Student: How can a binder grip a long helical surface whose greasy patches are interrupted by polar and charged side chains? The target is the flagellar biosynthesis protein FlgG from Rhodospirillales.

Target sequence: MIQGFSISVSGLMAQSKRLAVSADNVANMRSRGVDPEGPAEQPGAYRPQRVVDVTAGGGGVRGEVRPIAPASVETYEPSSPDADAEGRVNRPNVNLAEELVTQIQAQRAYEANAAAIRTQDEVTESLLDIKS

Starting minibinder: SRRRRAILEMLGPAIDGAEQVANKVQRNLRRIDRRDDDDDDDDDDLVDALKRAVRKPLSFMQKPLGWLQEYYNRLSRRQ

Here is the predicted structure of the unmutated complex.
Amino acid sequence: MIQGFSISVSGLMAQSKRLAVSADNVANMRSRGVDPEGPAEQPGAYRPQRVVDVTAGGGGVRGEVRPIAPASVETYEPSSPDADAEGRVNRPNVNLAEELVTQIQAQRAYEANAAAIRTQDEVTESLLDIKS
Amino acid sequence: SRRRRAILEMLGPAIDGAEQVANKVQRNLRRIDRRDDDDDDDDDDLVDALKRAVRKPLSFMQKPLGWLQEYYNRLSRRQ
């Protein structure tokens, strides 16, 4: 049925978004973080994001991108050119272990949705005796 | 053939989205490599962990994405 196919496709898209956001967080983990005392707009600072699954109409899911709060954490890196007089620098609030868990979960959900599409196609072709 | 067209219309964006993820991962890996080449730092273990985490979506998406692309191509070939 087209409804089950649509549900699985929505899952693929949600998990693809989750993987992309996680990859960005990891790649920018050592970028300059937002200064919470600074202006609202800070060019060059990375604001990490995460994806939350939201139930969509018809039984599917939609991934919503939401900011991680707080956006930065203060770390001690006295050799960094971005460090203040105390040797502290703001880094994006990204936890590598949490990103790895997120990626594993997204991997499994992605594979499950792809397998569901494959199974639905195999059943349909069998029932209709359709040859490609 | 309205069923095939509806499936193709749904599947196309999903495949494109997955390919955009793969392209983003490749760009992120090149960014990490350029930075590592220029730095004299002792965070080599962290850089390796970051590369593995960025690369991981590519490795597990590759097979299902390949199947989805072939499925799309098969449906696109009409009688």
């Amino acid at each position: 049925m087209i409804q089950g196919f649509s549900i699985s496709v929505s899952g693929l898209m949600a998990q693809s978004k989750r993987l992309a956001v996680s990859a960005d967080n990891v790649a920018n983990m050592r970028s300059r973080g937002v200064d919470p005392e600074g202006p609202a707009e800070q060019p060059g600072a990375y604001r990490p994001q995460r994806v939350v699954d939201v139930t969509a109409g018809g039984g599917g899911v939609r991934g919503e991108v939401r900011p991680i709060a707080p956006a930065s954490v203060e770390t001690y890196e006295p050799s960094s050119p971005d460090a203040d007089a105390e040797g502290r620098v703001n880094r994006p609030n990204v936890n590598l272990a949490e990103e790895l868990v997120t990626q594993i979960q997204a991997q499994r959900a992605y594979e499950a949705n792809a397998a569901a599409i494959r199974t639905q196609d195999e059943v349909t072709e069998s029932l209709l005796d359709i040859k490609s | 053939s309205r069923r095939r067209r509806a499936i193709l219309e749904m599947l196309g964006p999903a495949i494109d989205g997955a390919e955009q993820v793969a392209n983003k991962v490749q760009r992120n890996l090149r960014r990490i490599d350029r930075r590592d080449d220029d730095d004299d730092d002792d965070d080599d273990d962290l850089v390796d962990a970051l590369k593995r985490a960025v690369r991981k979506p590519l490795s597990f998406m590759q097979k299902p994405l390949g199947w989805l692309q072939e499925y799309y191509n098969r449906l696109s070939r009409r009688q």

Tutor: It has to cover the nonpolar patches without stranding polar groups away from water or a partner. Every structure and binding change here is a computational prediction, not an observation. Mutations are always in the binder; the residues they touch are FlgG's.

Student: The first round makes M10L, G17Q, L50M and Y71Q. Binder Met10 touches target Ile2, Phe5, Ser6 and Val9; Gly17 has no partner; Leu50 touches Val26, Met29, Arg30 and Leu96; Tyr71 meets Phe5, Ile117 and Asp121. Does this variant hold on more tightly?

Tutor: Seemingly yes, by prediction, and it becomes the working design. Gln17 rests on target Met13 and hydrogen-bonds to its backbone, perhaps outweighing the lost tyrosine contacts. Replacing glycine may also steady the helix, but no mutation can take sole credit.

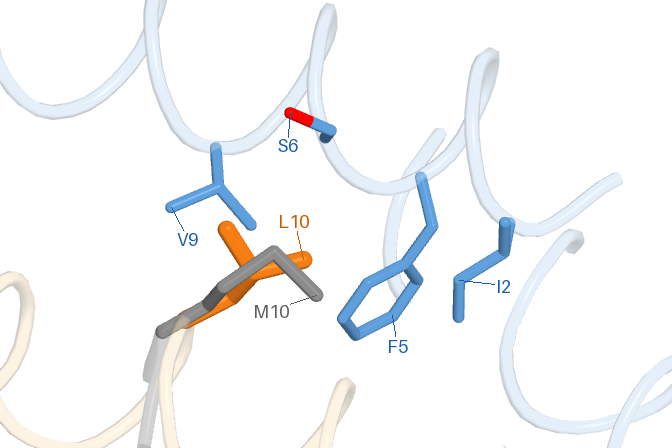
M10L beside target Ile2, Phe5, Ser6 and Val9, with the old side chain gray, the new one orange and target residues blue. Dashes in these pictures mark polar contacts in a single prediction; the description keeps to bonds found in a majority of the models.

Student: Can you explain how R3M, D42N and F60R affect recognition? Only Phe60 has steady partners: target Leu19, Gln107 and Tyr110.

Tutor: Predicted recognition suffers. Arg60 pairs with target Glu111 but leaves Leu19 and Tyr110, while Met3 reaches Leu128. A salt bridge may be poor payment for aromatic packing.

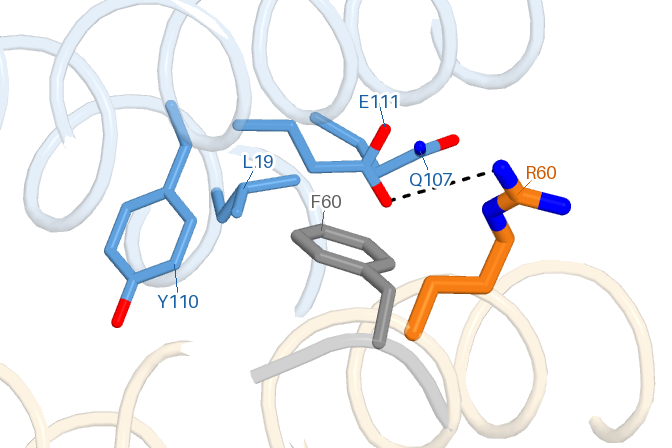
F60R among target Leu19, Gln107, Tyr110 and Glu111.

Student: After R35E, D42E, M61E and W67F, does the binder attach better? Arg35 hydrogen-bonds to target Arg30's backbone, Asp42 is free, Met61 touches Tyr110, and Trp67 covers Ile117 and Arg118.

Tutor: No, it is predicted to attach less well. Glu42 pairs with target Arg30 and Glu61 bonds to Ser16, but Glu35 has no partner and Phe67 misses Ile117. Putting a carboxylate against Tyr110 may be costly.

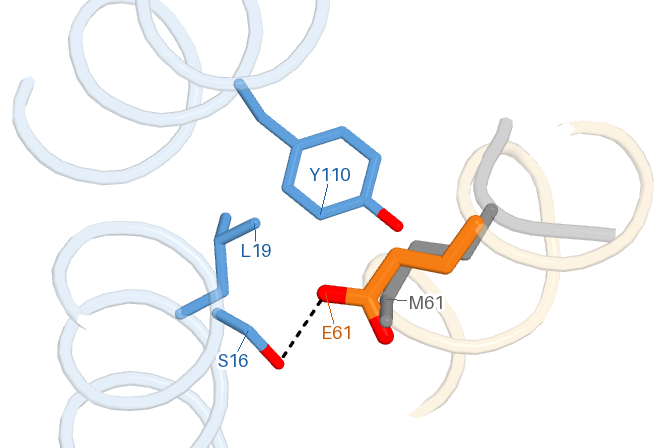
M61E near target Ser16, Leu19 and Tyr110.

Student: Should I expect R35E, L46Y, R74A and L75M to change binding? Arg35 has that backbone bond and Arg74 no steady partner; Leu46 grazes target Met29, Arg30 and Leu96, and Leu75 grazes Ile130.

Tutor: Expect a change for the worse. Tyr46 settles on target Arg30 and Leu96, and Met75 on Val123, Ser126 and Leu127. However, the binder's first helix loses contacts with Ile2, Ser16, Ala20 and Arg30, so gains on one helix may come at the other's expense.

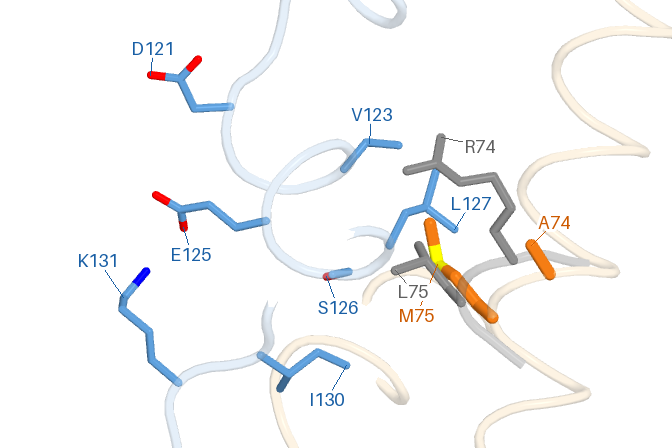
L75M and R74A near target Val123, Ser126, Leu127 and Ile130.

Student: Good or bad for binding: I7L, P64M and W67G? Ile7 lies against target Ile2 and Phe5, Pro64 against Tyr110 and Ala114, and Trp67 against Ile117 and Arg118.

Tutor: Good, as modelled, and all three carry forward. Leu7 keeps both partners, Met64 keeps Tyr110, and Gly67 has none. Those contacts don't explain the gain; removing a helical proline might. Elsewhere, binder Arg3 now bonds to target Thr124.

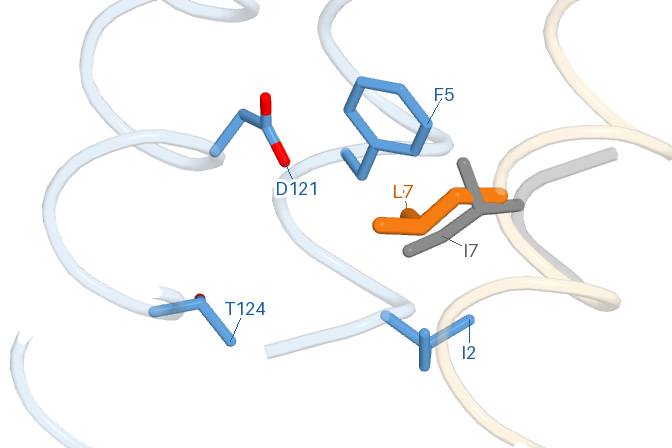
I7L beside target Ile2 and Phe5.

Student: Is binding gained or reduced with N28A and R31K? Asn28 hydrogen-bonds to target Asp24 and touches Ala27; Arg31 only brushes target Ala27 and Asn28.

Tutor: Gained, in the prediction, so both join the working design. Ala28 sits on target Ala23, while Lys31 lies along target Ala27 and Asn28, hydrogen-bonding to the latter. A small side chain plausibly fits this alanine-rich stretch more closely.

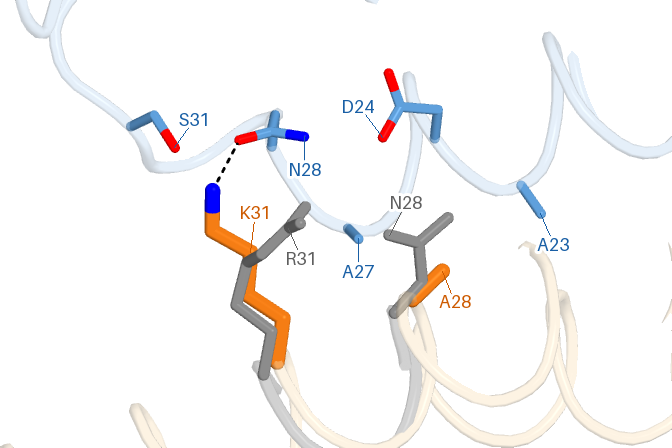
N28A and R31K facing target Ala23, Asp24, Ala27 and Asn28.

Student: Does a D43S, P57K and L75F variant grip more tightly? Asp43 is a free loop residue, Pro57 touches target Gln103, and Leu75 touches Asp121.

Tutor: Seemingly not; its predicted grip loosens greatly. The binder cannot be placed reliably, so there are no new contacts to explain why.

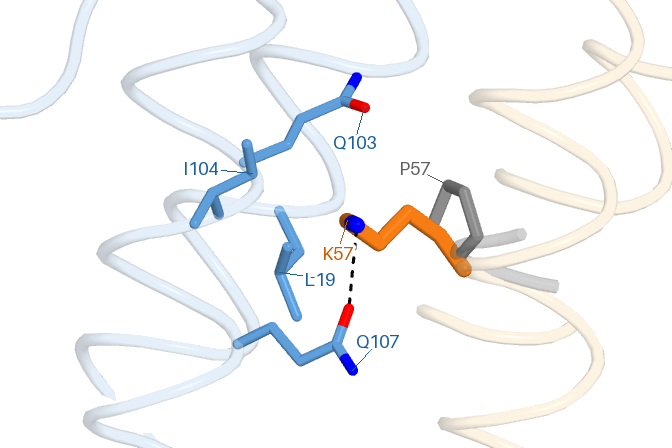
P57K with target Leu19, Gln103, Ile104 and Gln107.

Student: What do A49P, P57K, L75V and R78E do to recognition? Ala49 skims target Leu96, Pro57 and Leu75 sit as before, and Arg78 forms salt bridges with Asp121 and Glu125.

Tutor: Computed recognition suffers badly. Lys57 bonds to target Gln107, but Val75 loses Asp121 and Glu78 faces the like-charged Glu125. That repulsion, or a helix strained by Pro49, could contribute.

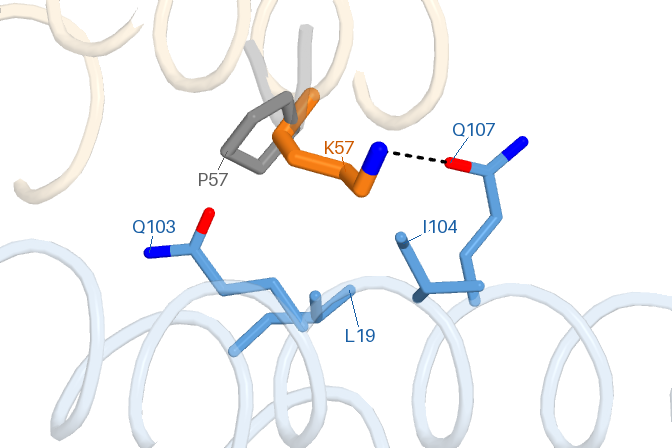
P57K near target Leu19, Gln103 and Gln107.

Student: Does the binder attach better after L11A and F60Y? Leu11 touches target Phe5; Phe60 sits among Leu19, Gln107, Tyr110 and Glu111.

Tutor: No, its modelled attachment is far poorer, and no dependable arrangement emerges. Alanine may be too short to cover target Phe5, or tyrosine's hydroxyl may not fit, but both are guesses.

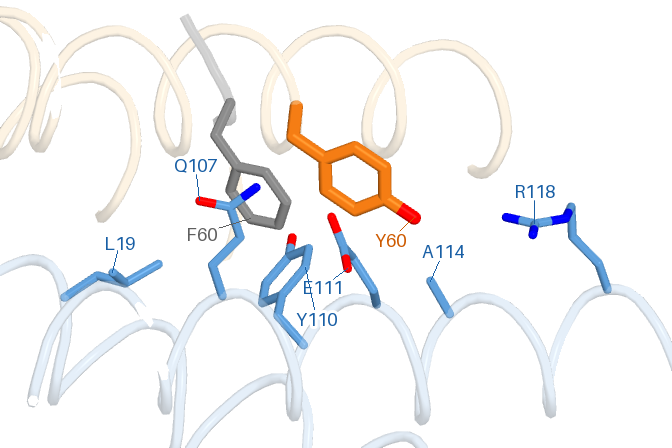
F60Y with target Leu19, Gln107, Tyr110 and Glu111.

Student: Would R3V, L11M and I32N leave binding intact? Arg3 contacts target Ile2 and Thr124, Leu11 contacts Phe5, and Ile32 contacts Ala27.

Tutor: They are expected to make it much worse. The binder's placement is too uncertain to show a cause, though this round alters contact sites at both ends of the first helix.

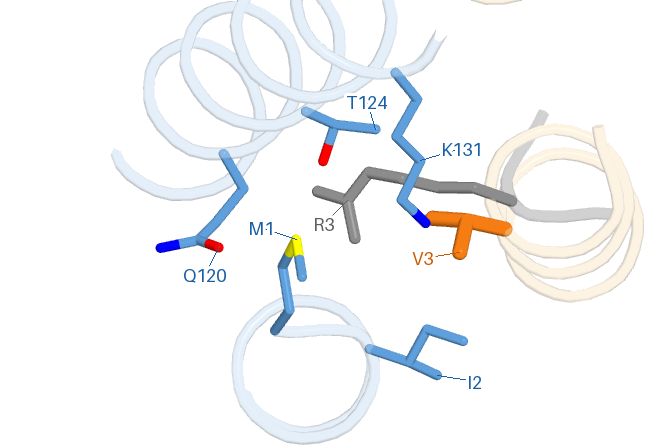
R3V with target Met1, Ile2 and Thr124.

Student: Are L11W, K56Y and R78N good or bad? Leu11 rests on target Phe5, Lys56 hardly reaches Gln107, and Arg78 pairs with Asp121 and Glu125.

Tutor: Very bad for predicted binding. Trp11 trades Phe5 for target Leu127, Tyr56 stays marginal, and Asn78 has no partner. Smaller, similar and larger replacements for Leu11 have all accompanied steep losses, suggesting leucine's shape matters, though none came alone.

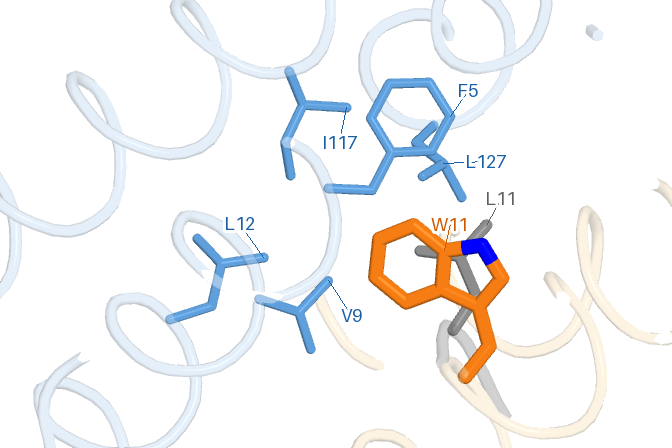
L11W with target Phe5, Val9, Leu12 and Leu127.

Student: Is binding gained or reduced with P57D and M61L? Pro57 touches target Gln103; Met61 spans Ser16, Leu19 and Tyr110.

Tutor: Neither; the prediction is about the same, so the working design stands. Asp57 adds target Leu19, while Leu61 keeps only Leu19. The changes may offset each other.

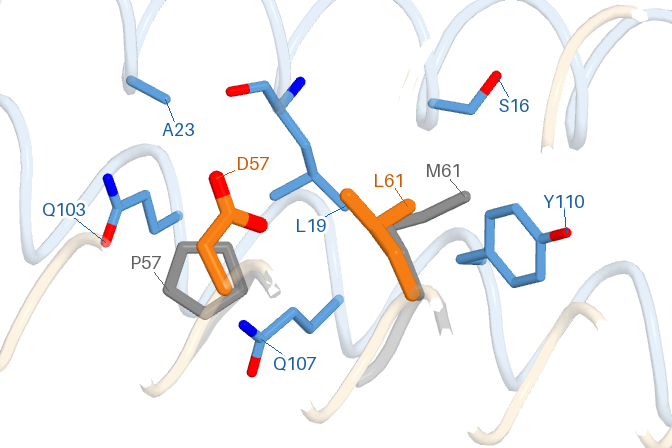
P57D and M61L near target Ser16, Leu19, Gln103 and Tyr110.

Student: Do A53S and Q71E tighten the hold? Ala53 nestles against target Val26 and Leu100, with a backbone hydrogen bond to Gln103; Gln71 bonds to Asp121.

Tutor: Seemingly not; the modelled grip loosens. Ser53 loses target Val26, and Glu71 puts negative charge beside Asp121. A hydroxyl in a greasy spot and repulsion between acids are both plausible costs.

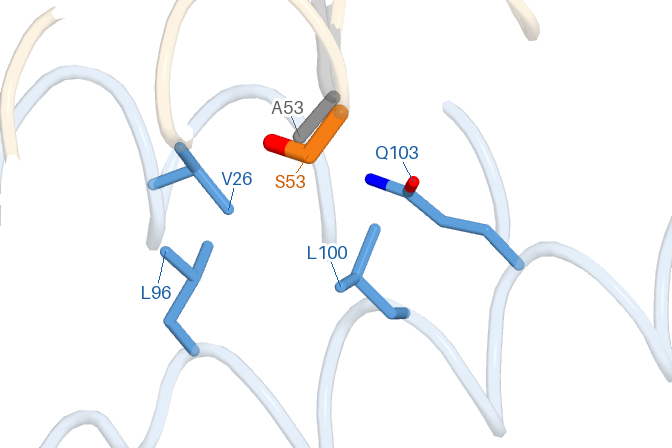
A53S beside target Val26, Leu100 and Gln103.

Student: How does recognition respond to Q17D, R35E and L75M? Gln17 hydrogen-bonds to target Met13's backbone and Ser16, Arg35 to Arg30's backbone and Ser31; Leu75 touches Asp121.

Tutor: Predicted recognition improves, making this the working design. Asp17 still touches target Met13 and bonds to Ser16, Met75 keeps Asp121, and Glu35 merely brushes Ala27 and Arg30. The contacts offer no clear reason. Acids may suit nearby target Lys17 and Arg30, but R35E and L75M also appear in losing rounds.

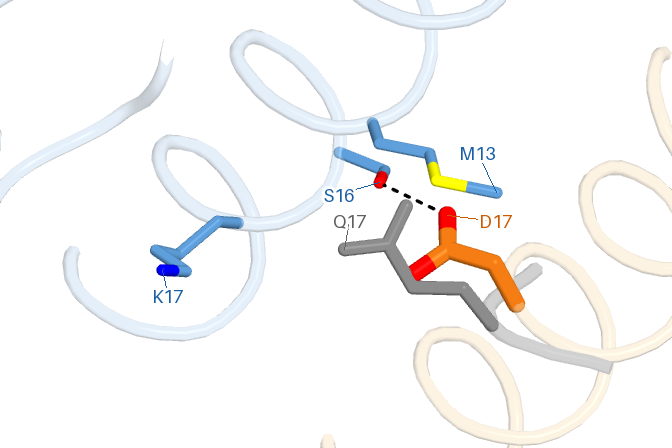
Q17D facing target Met13, Ser16 and Lys17.

Student: Is attachment better after L7F and K24A? Leu7 covers target Ile2 and Phe5, and Lys24 just reaches Ala20.

Tutor: No, it is computed to be about as before, and neither is kept. Phe7 covers the same pair, suggesting room for a larger nonpolar group. Binder Arg78 loses its salt bridges, so they may be dispensable.

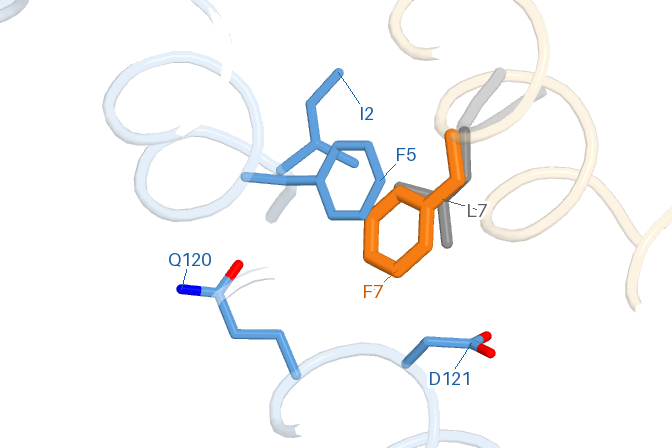
L7F beside target Ile2 and Phe5.

Student: Should L7Q, V21S, P57S and S76A change binding? Leu7 covers that same pair, Val21 touches target Ser16 and Ala20, Pro57 touches Gln103, and Ser76 is free.

Tutor: Yes, for the worse, by prediction. Ser57 hydrogen-bonds to target Gln103, but Gln7 loses Ile2 and Ser21 loses Ala20. Polar groups probably cover these nonpolar spots poorly.

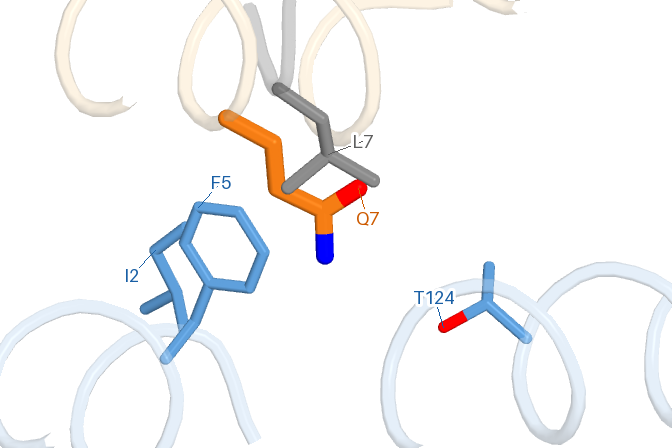
L7Q with target Ile2, Phe5 and Thr124.

Student: Good or bad: K24T, V25I, Q71M and R78K? Lys24 grazes target Ala20, Val25 touches Ala23, Gln71 bonds to Asp121, and Arg78 pairs with Asp121 and Glu125.

Tutor: Neither, as modelled, so they are set aside. Ile25 adds target Leu19 and Met71 finds Ile117 and Arg118, while Lys78 forms no salt bridge. Binder Arg74 picks up Asp121, so gains and losses may balance.

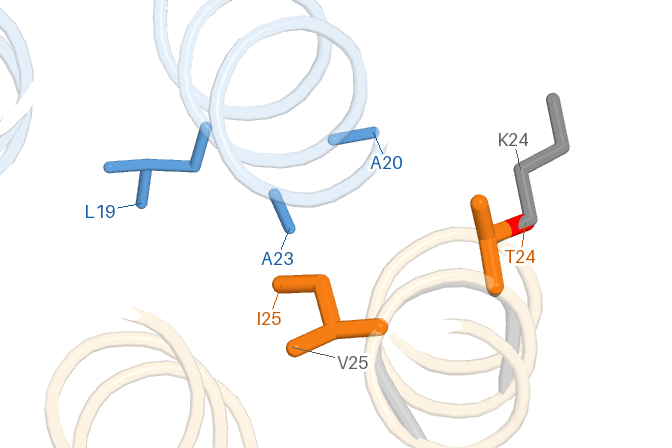
V25I and K24T facing target Leu19, Ala20 and Ala23.

Student: Which design comes out best overall?

Tutor: The one carrying I7L, M10L, G17D, N28A, R31K, R35E, L50M, P64M, W67G, Y71Q and L75M. It is predicted to be far better than the start, with a confidently modelled interface.

Final sequence: SRRRRALLELLGPAIDDAEQVANKVQRALRKIDREDDDDDDDDDDLVDAMKRAVRKPLSFMQKMLGGLQEQYNRMSRRQ

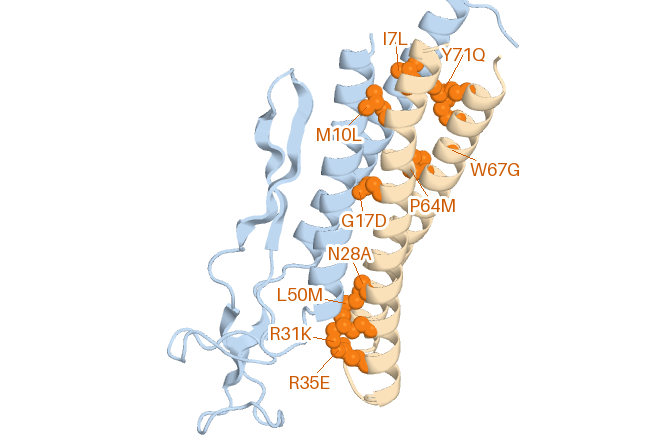
The final complex, with the target pale blue, the binder pale orange and side chains that differ from the start as orange spheres.

Student: So what does FlgG want from a binder?

Tutor: The predictions favor nonpolar contact along both helices, though grouped mutations leave individual roles uncertain. On the first helix, that means a hydrophobic residue at 7, with Leu10 and Leu11, around target Phe5, then compact Val21, Val25 and Ala28 along target Ala20 and Ala23. On the second, Met50, Ala53 and Val54 cover target Val26, while Phe60, Met61 and Met64 gather around Tyr110.

They favor polar side chains where partners await: Asp17 by target Ser16, Asp42 by Arg30, and a neutral residue at 71 near Asp121. They weigh against acids at 71 or 78 facing target Asp121 and Glu125, lysine at 57, polar replacements at 7, 21 or 53, and giving up binder Leu11 or Phe60.